Interviewer: The target is the C-terminal part of a transcriptional regulatory protein from Eubacteriales: MAILRRVYSPPRQAQLPVFRLGKRVIDLEGSLVRHESAEYPLTAKEHALLLKLYENRNRIVTSDALCQAAWNDDYYGYENTLMVHIRRIREKIEDDPSSPEYLLTVRGLGYKLIVRE

The starting binder is an antibody Fv: VH: EVQLQESGPSLVKPSQTLSLTCSVTGDPKDDDFWSWIRKFPGNKLEYMGYIYDEGDTRYHPSLKSRISITRDTSKNQYYLQLNSVTTEDTATYYCASDAQGVWGAGTTVTVSS VL: DIVLTQSPATLSVTPGDSVSLSCRASQSVEDYLHWYQQKSHESPRLLIKYATTRMSGIPSRFSGSGSGTDFTLSINSVETEDFGMYFCQQLDSFPYTFGGGTKLEIK

Computed backbone of the complex, before any changes:
């Protein structure tokens, strides 16, 4: 007999993504980046930024949308703070943060996370 | 390794515009924030603002109406312009590479009649 | 603006002593805090980035710790070249702000 969703309701827990960027595993459930034998923890703001970017992967996320995700409405208009945190994320996910492959700047608009199969 | 050197006047009269140049030599990295910081008498530091990439700028809110940071990539130079100065703007001015944590030697500017 | 309060304002020590310098933020800056050293007539030098990461070329006697609001720069066995000013800087929220500094001086 097939189990229907309405008959069985599993515990409601956040299912946070785990995905790959090249040889790195981005584990948002554990809030860390794994690369080779090293682990790099994500701060709460870095986690929020990466989650927002991943949910909209391969599409542009505006700077305002990212700021709202990481700083909520209290940080309205603080795009330069975003740039510092994006740089720190790139240090964890890019081979060369100065020439990013995955977390791209889209000038005048925001950022884009490139996730490939 | 990157090196930074500030240049400009050491004395400026009130109400005039302070203009400083930061000359960058060595191995500047792409994707950096090029900033101006000043140190007041009494050792208080103030992050004045930065220029990033191809011209994105951000300024301290208290300076936003008076400050301009620009760049000339062909000369590897960055510029600070601070309008309508008062004696409260007397400070040592530094330029810096934020990503590399490297600062210039600083230039002391006195605003006095 | 996020206020960084450094204490003590002055720390007088003999070479060989071990010391701790405090930086306290008015709100959490996570680990977005840097430590700088500035000696007389020199430019500031970045010692520790992101609270705990020692910059290349910085002696191992320097270490950083803390997160959130309370941060410490430790110098194990102070050497004569270590005397000078020490500043913390937060980079979590613009405008980026600095602490008032701690002067490390010879006793």

Where is the site?

Designer: It centres on the target's helical stretch from Met83 to Glu91 and the preceding loop, Tyr78 to Thr81, with Thr43 to Glu46 alongside. Every structure and outcome here is computed, and none is measured. HC and LC mark the binder's heavy and light chains, each numbered sequentially rather than by an antibody scheme.

Interviewer: How does the opening round, LC Y50D, fare?

Designer: The starting design has no reliable pose, so this tyrosine has no known partners. The variant ranks worse. Its placement is also uncertain, leaving no contacts to explain why.

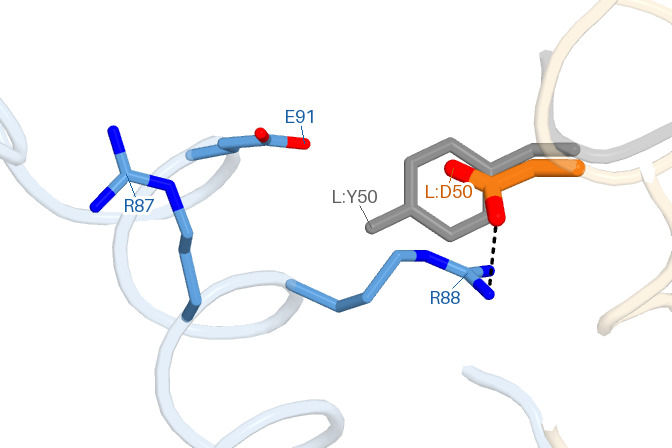
LC Y50D is shown with the old side chain gray, the new one orange, and target Arg87, Arg88 and Glu91 blue. Each close-up shows one of several predicted models, with close polar atoms joined by dashes; the discussion ignores those that don't recur across predictions.

Interviewer: What about HC Y52D with LC M55E?

Designer: These put acids into each chain's second binding loop, CDR-H2 and CDR-L2, where neither old residue has assignable contacts. The pair ranks worse. No dependable pose emerges, and their effects cannot be separated.

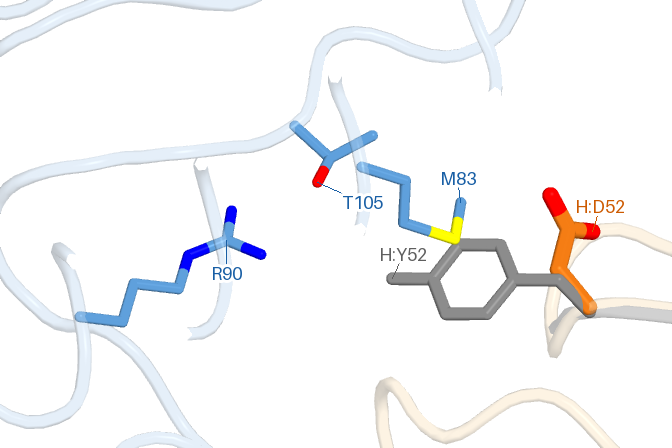
HC Y52D appears with target Met83, Arg90 and Thr105.

Interviewer: And HC Y50F with LC Y32L?

Designer: One removes a hydroxyl in CDR-H2, the other an aromatic ring in CDR-L1, both from tyrosines with unknown partners. This ranks worse than the start, with no settled pose to suggest a cause.

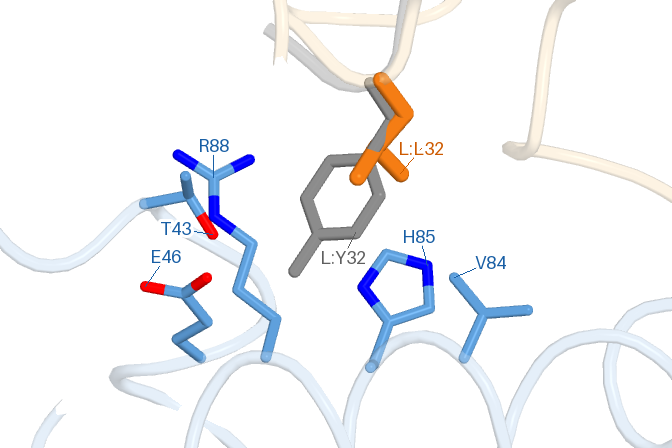
LC Y32L is drawn with target Thr43, Glu46, Val84, His85 and Arg88.

Interviewer: Suppose the only substitution is LC Y32S?

Designer: Trading that same unplaced tyrosine for a small polar residue ranks worse. The interface stays undefined.

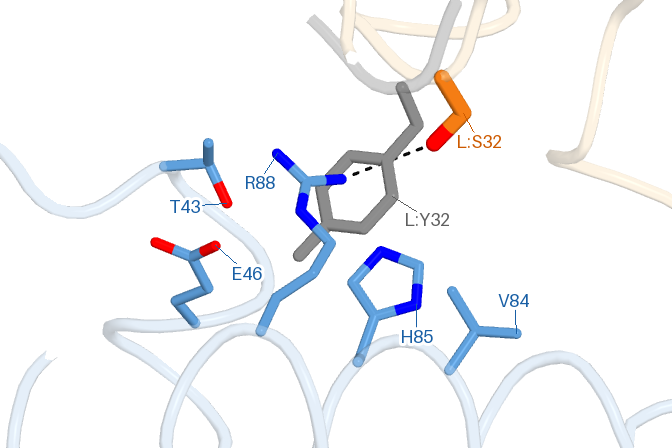
LC Y32S is shown with target Thr43, Glu46, Val84, His85 and Arg88.

Interviewer: And LC Y32F?

Designer: Phenylalanine keeps the ring and drops only the hydroxyl. It ranks worse, again without a trustworthy pose. Taken with serine, this hints that ring and hydroxyl both matter.

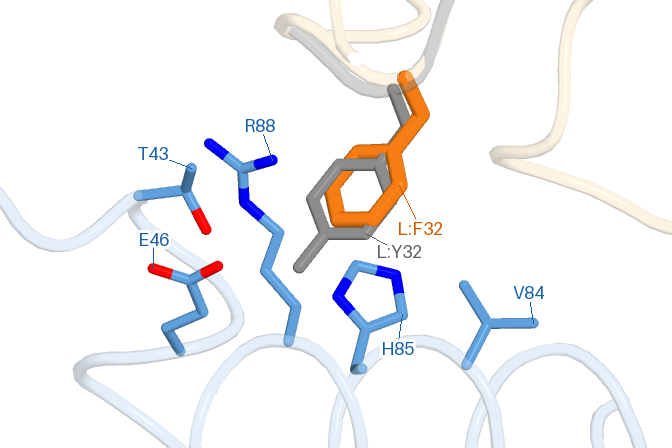
LC Y32F appears with target Thr43, Glu46, Val84, His85 and Arg88.

Interviewer: What does LC T53E do?

Designer: It replaces a CDR-L2 threonine, whose contacts are unknown, with a longer, acidic side chain. The design ranks better and becomes the incumbent. There is now a credible pose, in which LC Glu53 forms a salt bridge with target Arg88. Pairing those charges plausibly helps settle the binder.

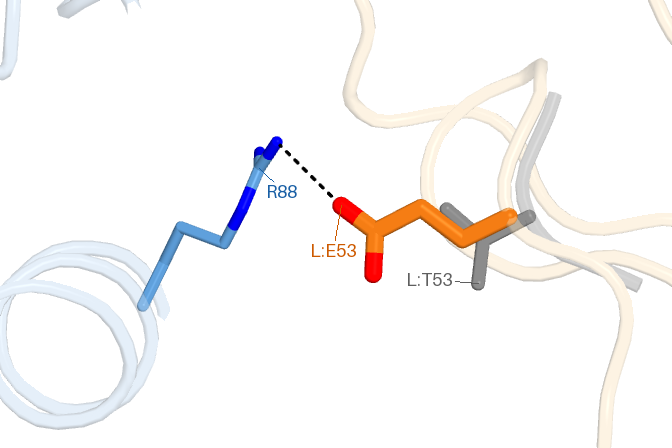
LC T53E is drawn with target Arg88.

Interviewer: With that carried forward, what about LC D92N?

Designer: This CDR-L3 aspartate makes a salt bridge to target Lys45, a hydrogen bond to His85 and a backbone hydrogen bond to Thr81. With asparagine the design ranks far worse, and the pose becomes uncertain. The two side chains are similar in size, so the lost charge is the likely cause.

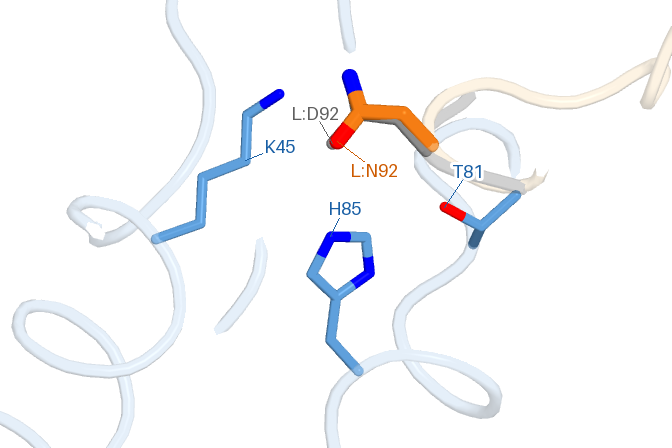
LC D92N is overlaid on the earlier pose with target Lys45, Thr81 and His85.

Interviewer: How does LC Y50R compare?

Designer: In the incumbent, this CDR-L2 tyrosine rests against target Arg88. Arginine ranks far worse and leaves no reliable placement. It probably sets positive charge against positive charge, though aspartate's earlier result suggests that the ring itself is also useful.

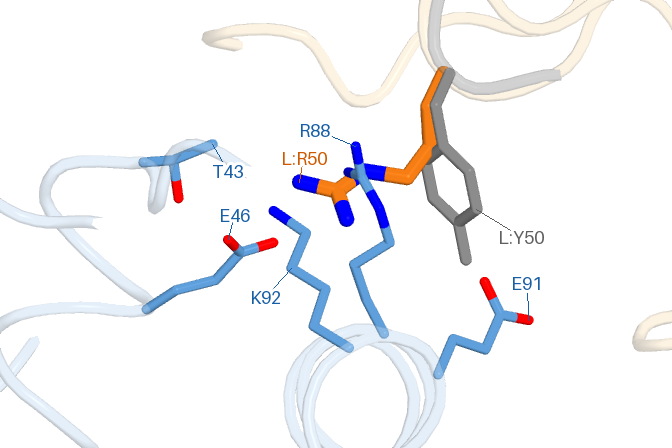
LC Y50R is overlaid on the earlier pose with target Thr43, Glu46, Arg88, Glu91 and Lys92.

Interviewer: What happens with LC Y32I?

Designer: The tyrosine now hydrogen-bonds to target Glu46 and nestles against Glu46, Val84, His85 and Arg88. The substitution ranks far worse. No clear pose survives, presumably because branched isoleucine supplies neither a flat ring nor a hydroxyl at its tip. Leucine, serine and phenylalanine also lack that combination.

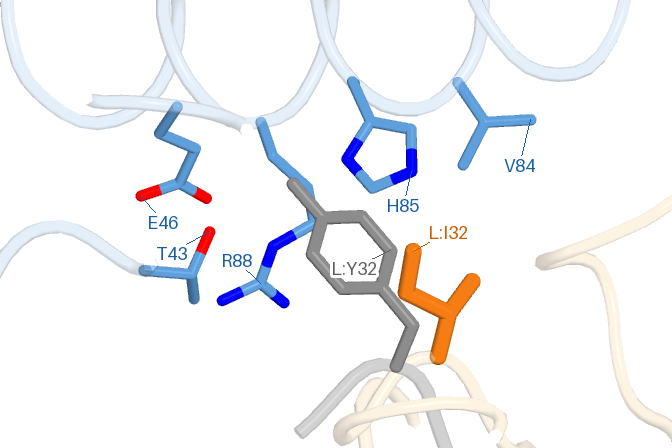
LC Y32I is shown with target Thr43, Glu46, Val84, His85 and Arg88.

Interviewer: And LC Y50R together with LC Y96H?

Designer: LC Tyr50 lies against target Arg88, and LC Tyr96, in CDR-L3, against Val84. This round ranks far worse, with the binder's position unresolved. Arginine alone already does that, so histidine's effect is unknown.

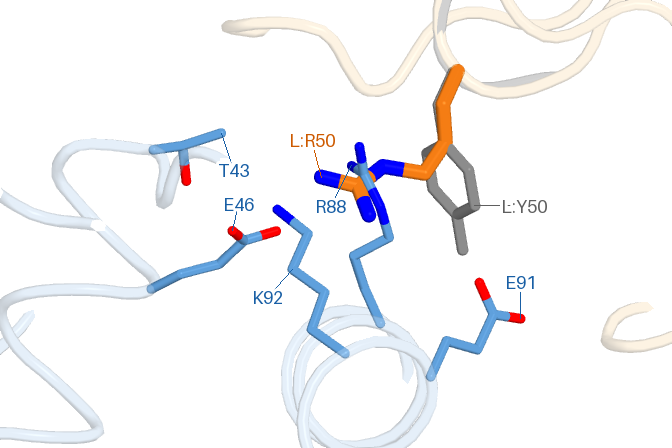
LC Y50R from this pair is overlaid on the earlier pose with target Thr43, Glu46, Arg88, Glu91 and Lys92.

Interviewer: What comes of HC E54D with HC R58M?

Designer: Both sit in CDR-H2, where the glutamate forms a salt bridge with target Arg107 and the arginine leans on Glu79. Together they rank far better, and both enter the incumbent.

HC Asp54 makes a backbone hydrogen bond with target Arg107, and HC Met58 contacts Asn80. Elsewhere, HC Pro61 meets target Tyr78, LC Ser93 hydrogen-bonds to Trp71, and LC Phe94 gains a backbone hydrogen bond to Thr81, while HC Asp31 loses its salt bridge to Arg90. The shorter acid and uncharged methionine may let the binder sit more snugly along the target loop, but neither can be credited alone.

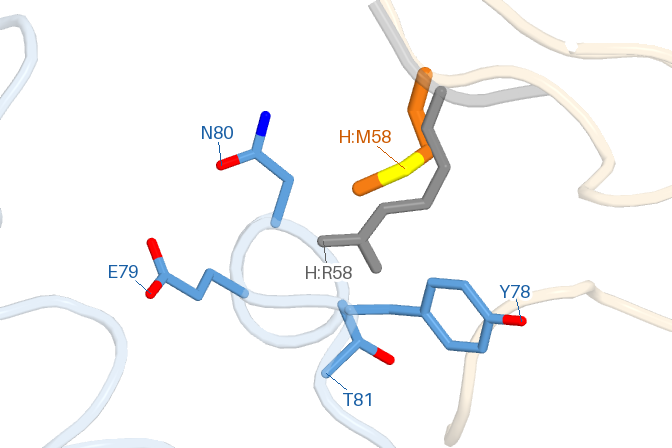
HC R58M appears with target Tyr78, Glu79, Asn80 and Thr81.

Interviewer: From there, what about HC Y52G?

Designer: That removes a CDR-H2 ring touching target Met83. The result ranks better and is carried forward. Glycine makes no lasting contact, but HC Tyr50 now touches and hydrogen-bonds to target Thr81, and HC Met58 moves from Asn80 to Thr81. The contacts just gained by HC Pro61 and LC Phe94 disappear.

Less bulk or a more flexible backbone may let the neighbours settle. Aspartate here came with another substitution on a different background, so it is no clean comparison.

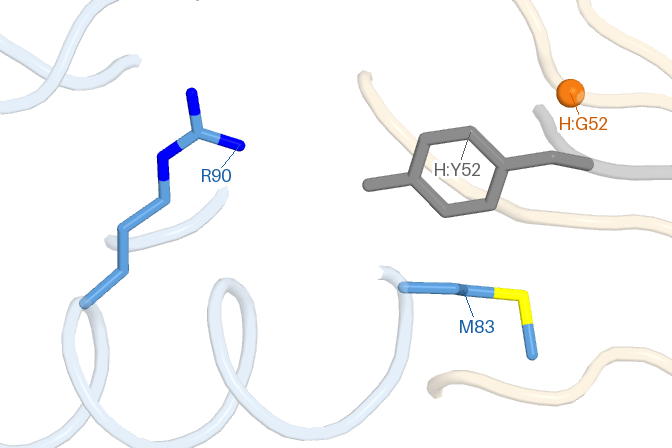
HC Y52G is drawn with target Met83 and Arg90.

Interviewer: How about LC Y32R with LC E53Q?

Designer: The tyrosine holds its hydrogen bond to target Glu46 and its packing around Val84, His85 and Arg88, while the glutamate pairs with Arg88. Changing both ranks far worse. In a different pose, LC Arg32 forms a salt bridge with target Glu91 but presses on Arg88 and lies near Lys92, both positive. LC Gln53 only grazes target Asp95. Repulsion and the lost charge pairing could each contribute.

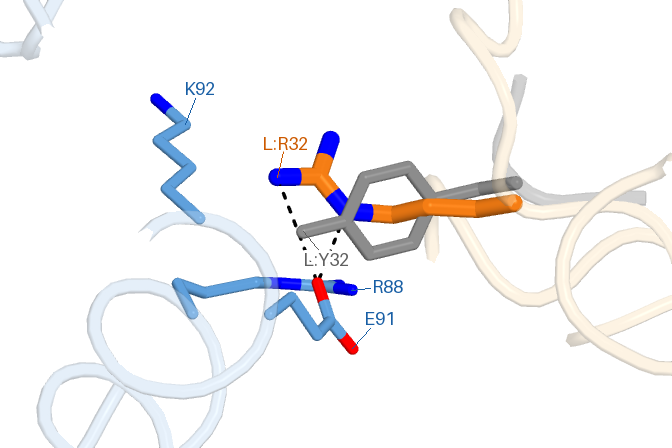
LC Y32R is shown with target Arg88, Glu91 and Lys92, with the old binder overlaid on the new pose.

Interviewer: What does HC Y50E give?

Designer: This tyrosine hydrogen-bonds to target Thr81 and covers Thr81 and Met83. Against the incumbent, glutamate ranks far worse. It touches and hydrogen-bonds to target Asn80 instead, and HC Met58 shifts there from Thr81.

HC Phe33 picks up target Arg87, but HC Asp98 leaves Met83. Target Glu79 loses its salt bridge with HC Lys64 and ends up near the similarly charged HC Asp56. An acid seems a poor replacement for a ring beside methionine.

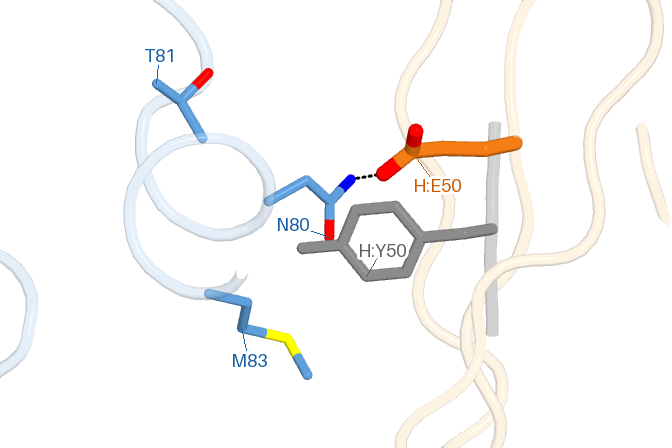
HC Y50E appears with target Asn80, Thr81 and Met83.

Interviewer: And HC Y50Q?

Designer: A neutral amide replaces the same tyrosine on target Thr81 and Met83. It ranks worse than the incumbent. Glutamine merely brushes target Asn80 and Met83. HC Phe33, HC Met58 and LC Phe94 gain contacts, but HC Lys64 again loses target Glu79, HC Asp98 loses Met83, and LC Tyr50 loses Val84. Losing the ring likely hurts both variants, with glutamate's charge adding a further cost.

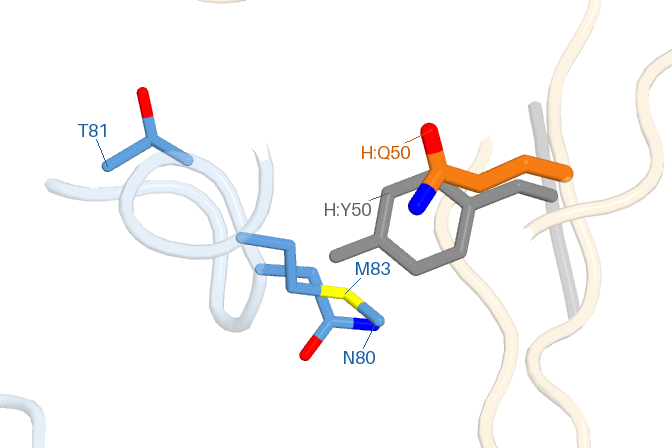
HC Y50Q is drawn with target Asn80, Thr81 and Met83.

Interviewer: Which design is best overall?

Designer: The one carrying LC T53E with HC Y52G, E54D and R58M. It ranks far better than the start and has a confidently predicted interface: VH: EVQLQESGPSLVKPSQTLSLTCSVTGDPKDDDFWSWIRKFPGNKLEYMGYIGDDGDTMYHPSLKSRISITRDTSKNQYYLQLNSVTTEDTATYYCASDAQGVWGAGTTVTVSS VL: DIVLTQSPATLSVTPGDSVSLSCRASQSVEDYLHWYQQKSHESPRLLIKYATERMSGIPSRFSGSGSGTDFTLSINSVETEDFGMYFCQQLDSFPYTFGGGTKLEIK

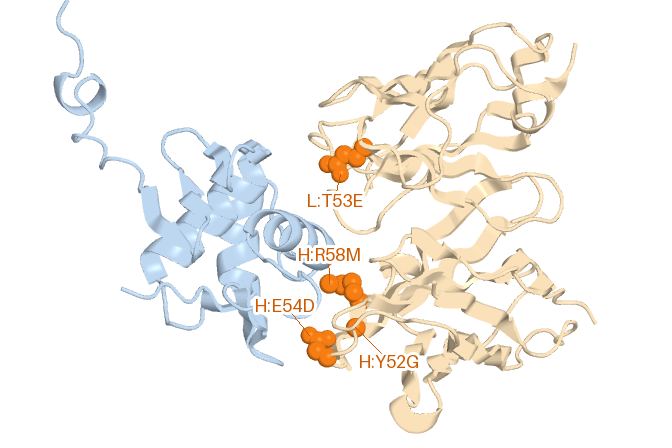
The whole complex shows the target in pale blue, the binder in pale orange, and side chains differing from the start as orange spheres.

Interviewer: So what does this target want from a binder?

Designer: The predictions favor acids facing its basic residues, especially LC Glu53 at target Arg88 and LC Asp92 at Lys45. In the final model, LC Asp31 also pairs with target Arg88, HC Asp31 again with Arg90, and framework HC Lys64 with Glu79, while LC Glu30 hydrogen-bonds along Thr43 to Lys45. No substitution tests those supporting positions.

They also favor tyrosines that combine packing with hydrogen bonding: LC Tyr32 reaching target Glu46, and HC Tyr50 reaching Thr81. LC Tyr50, LC Leu91, LC Tyr96 and HC Phe33 add cover over the target's hydrophobic Met83 and Val84. In CDR-H2, the preference is for glycine at HC position 52, with HC Asp54 and HC Met58 taken as a pair.

For predicted binding, avoid adding positive charge near target Arg88, neutralizing the acid facing Lys45, or replacing the tyrosines at LC 32, LC 50 and HC 50.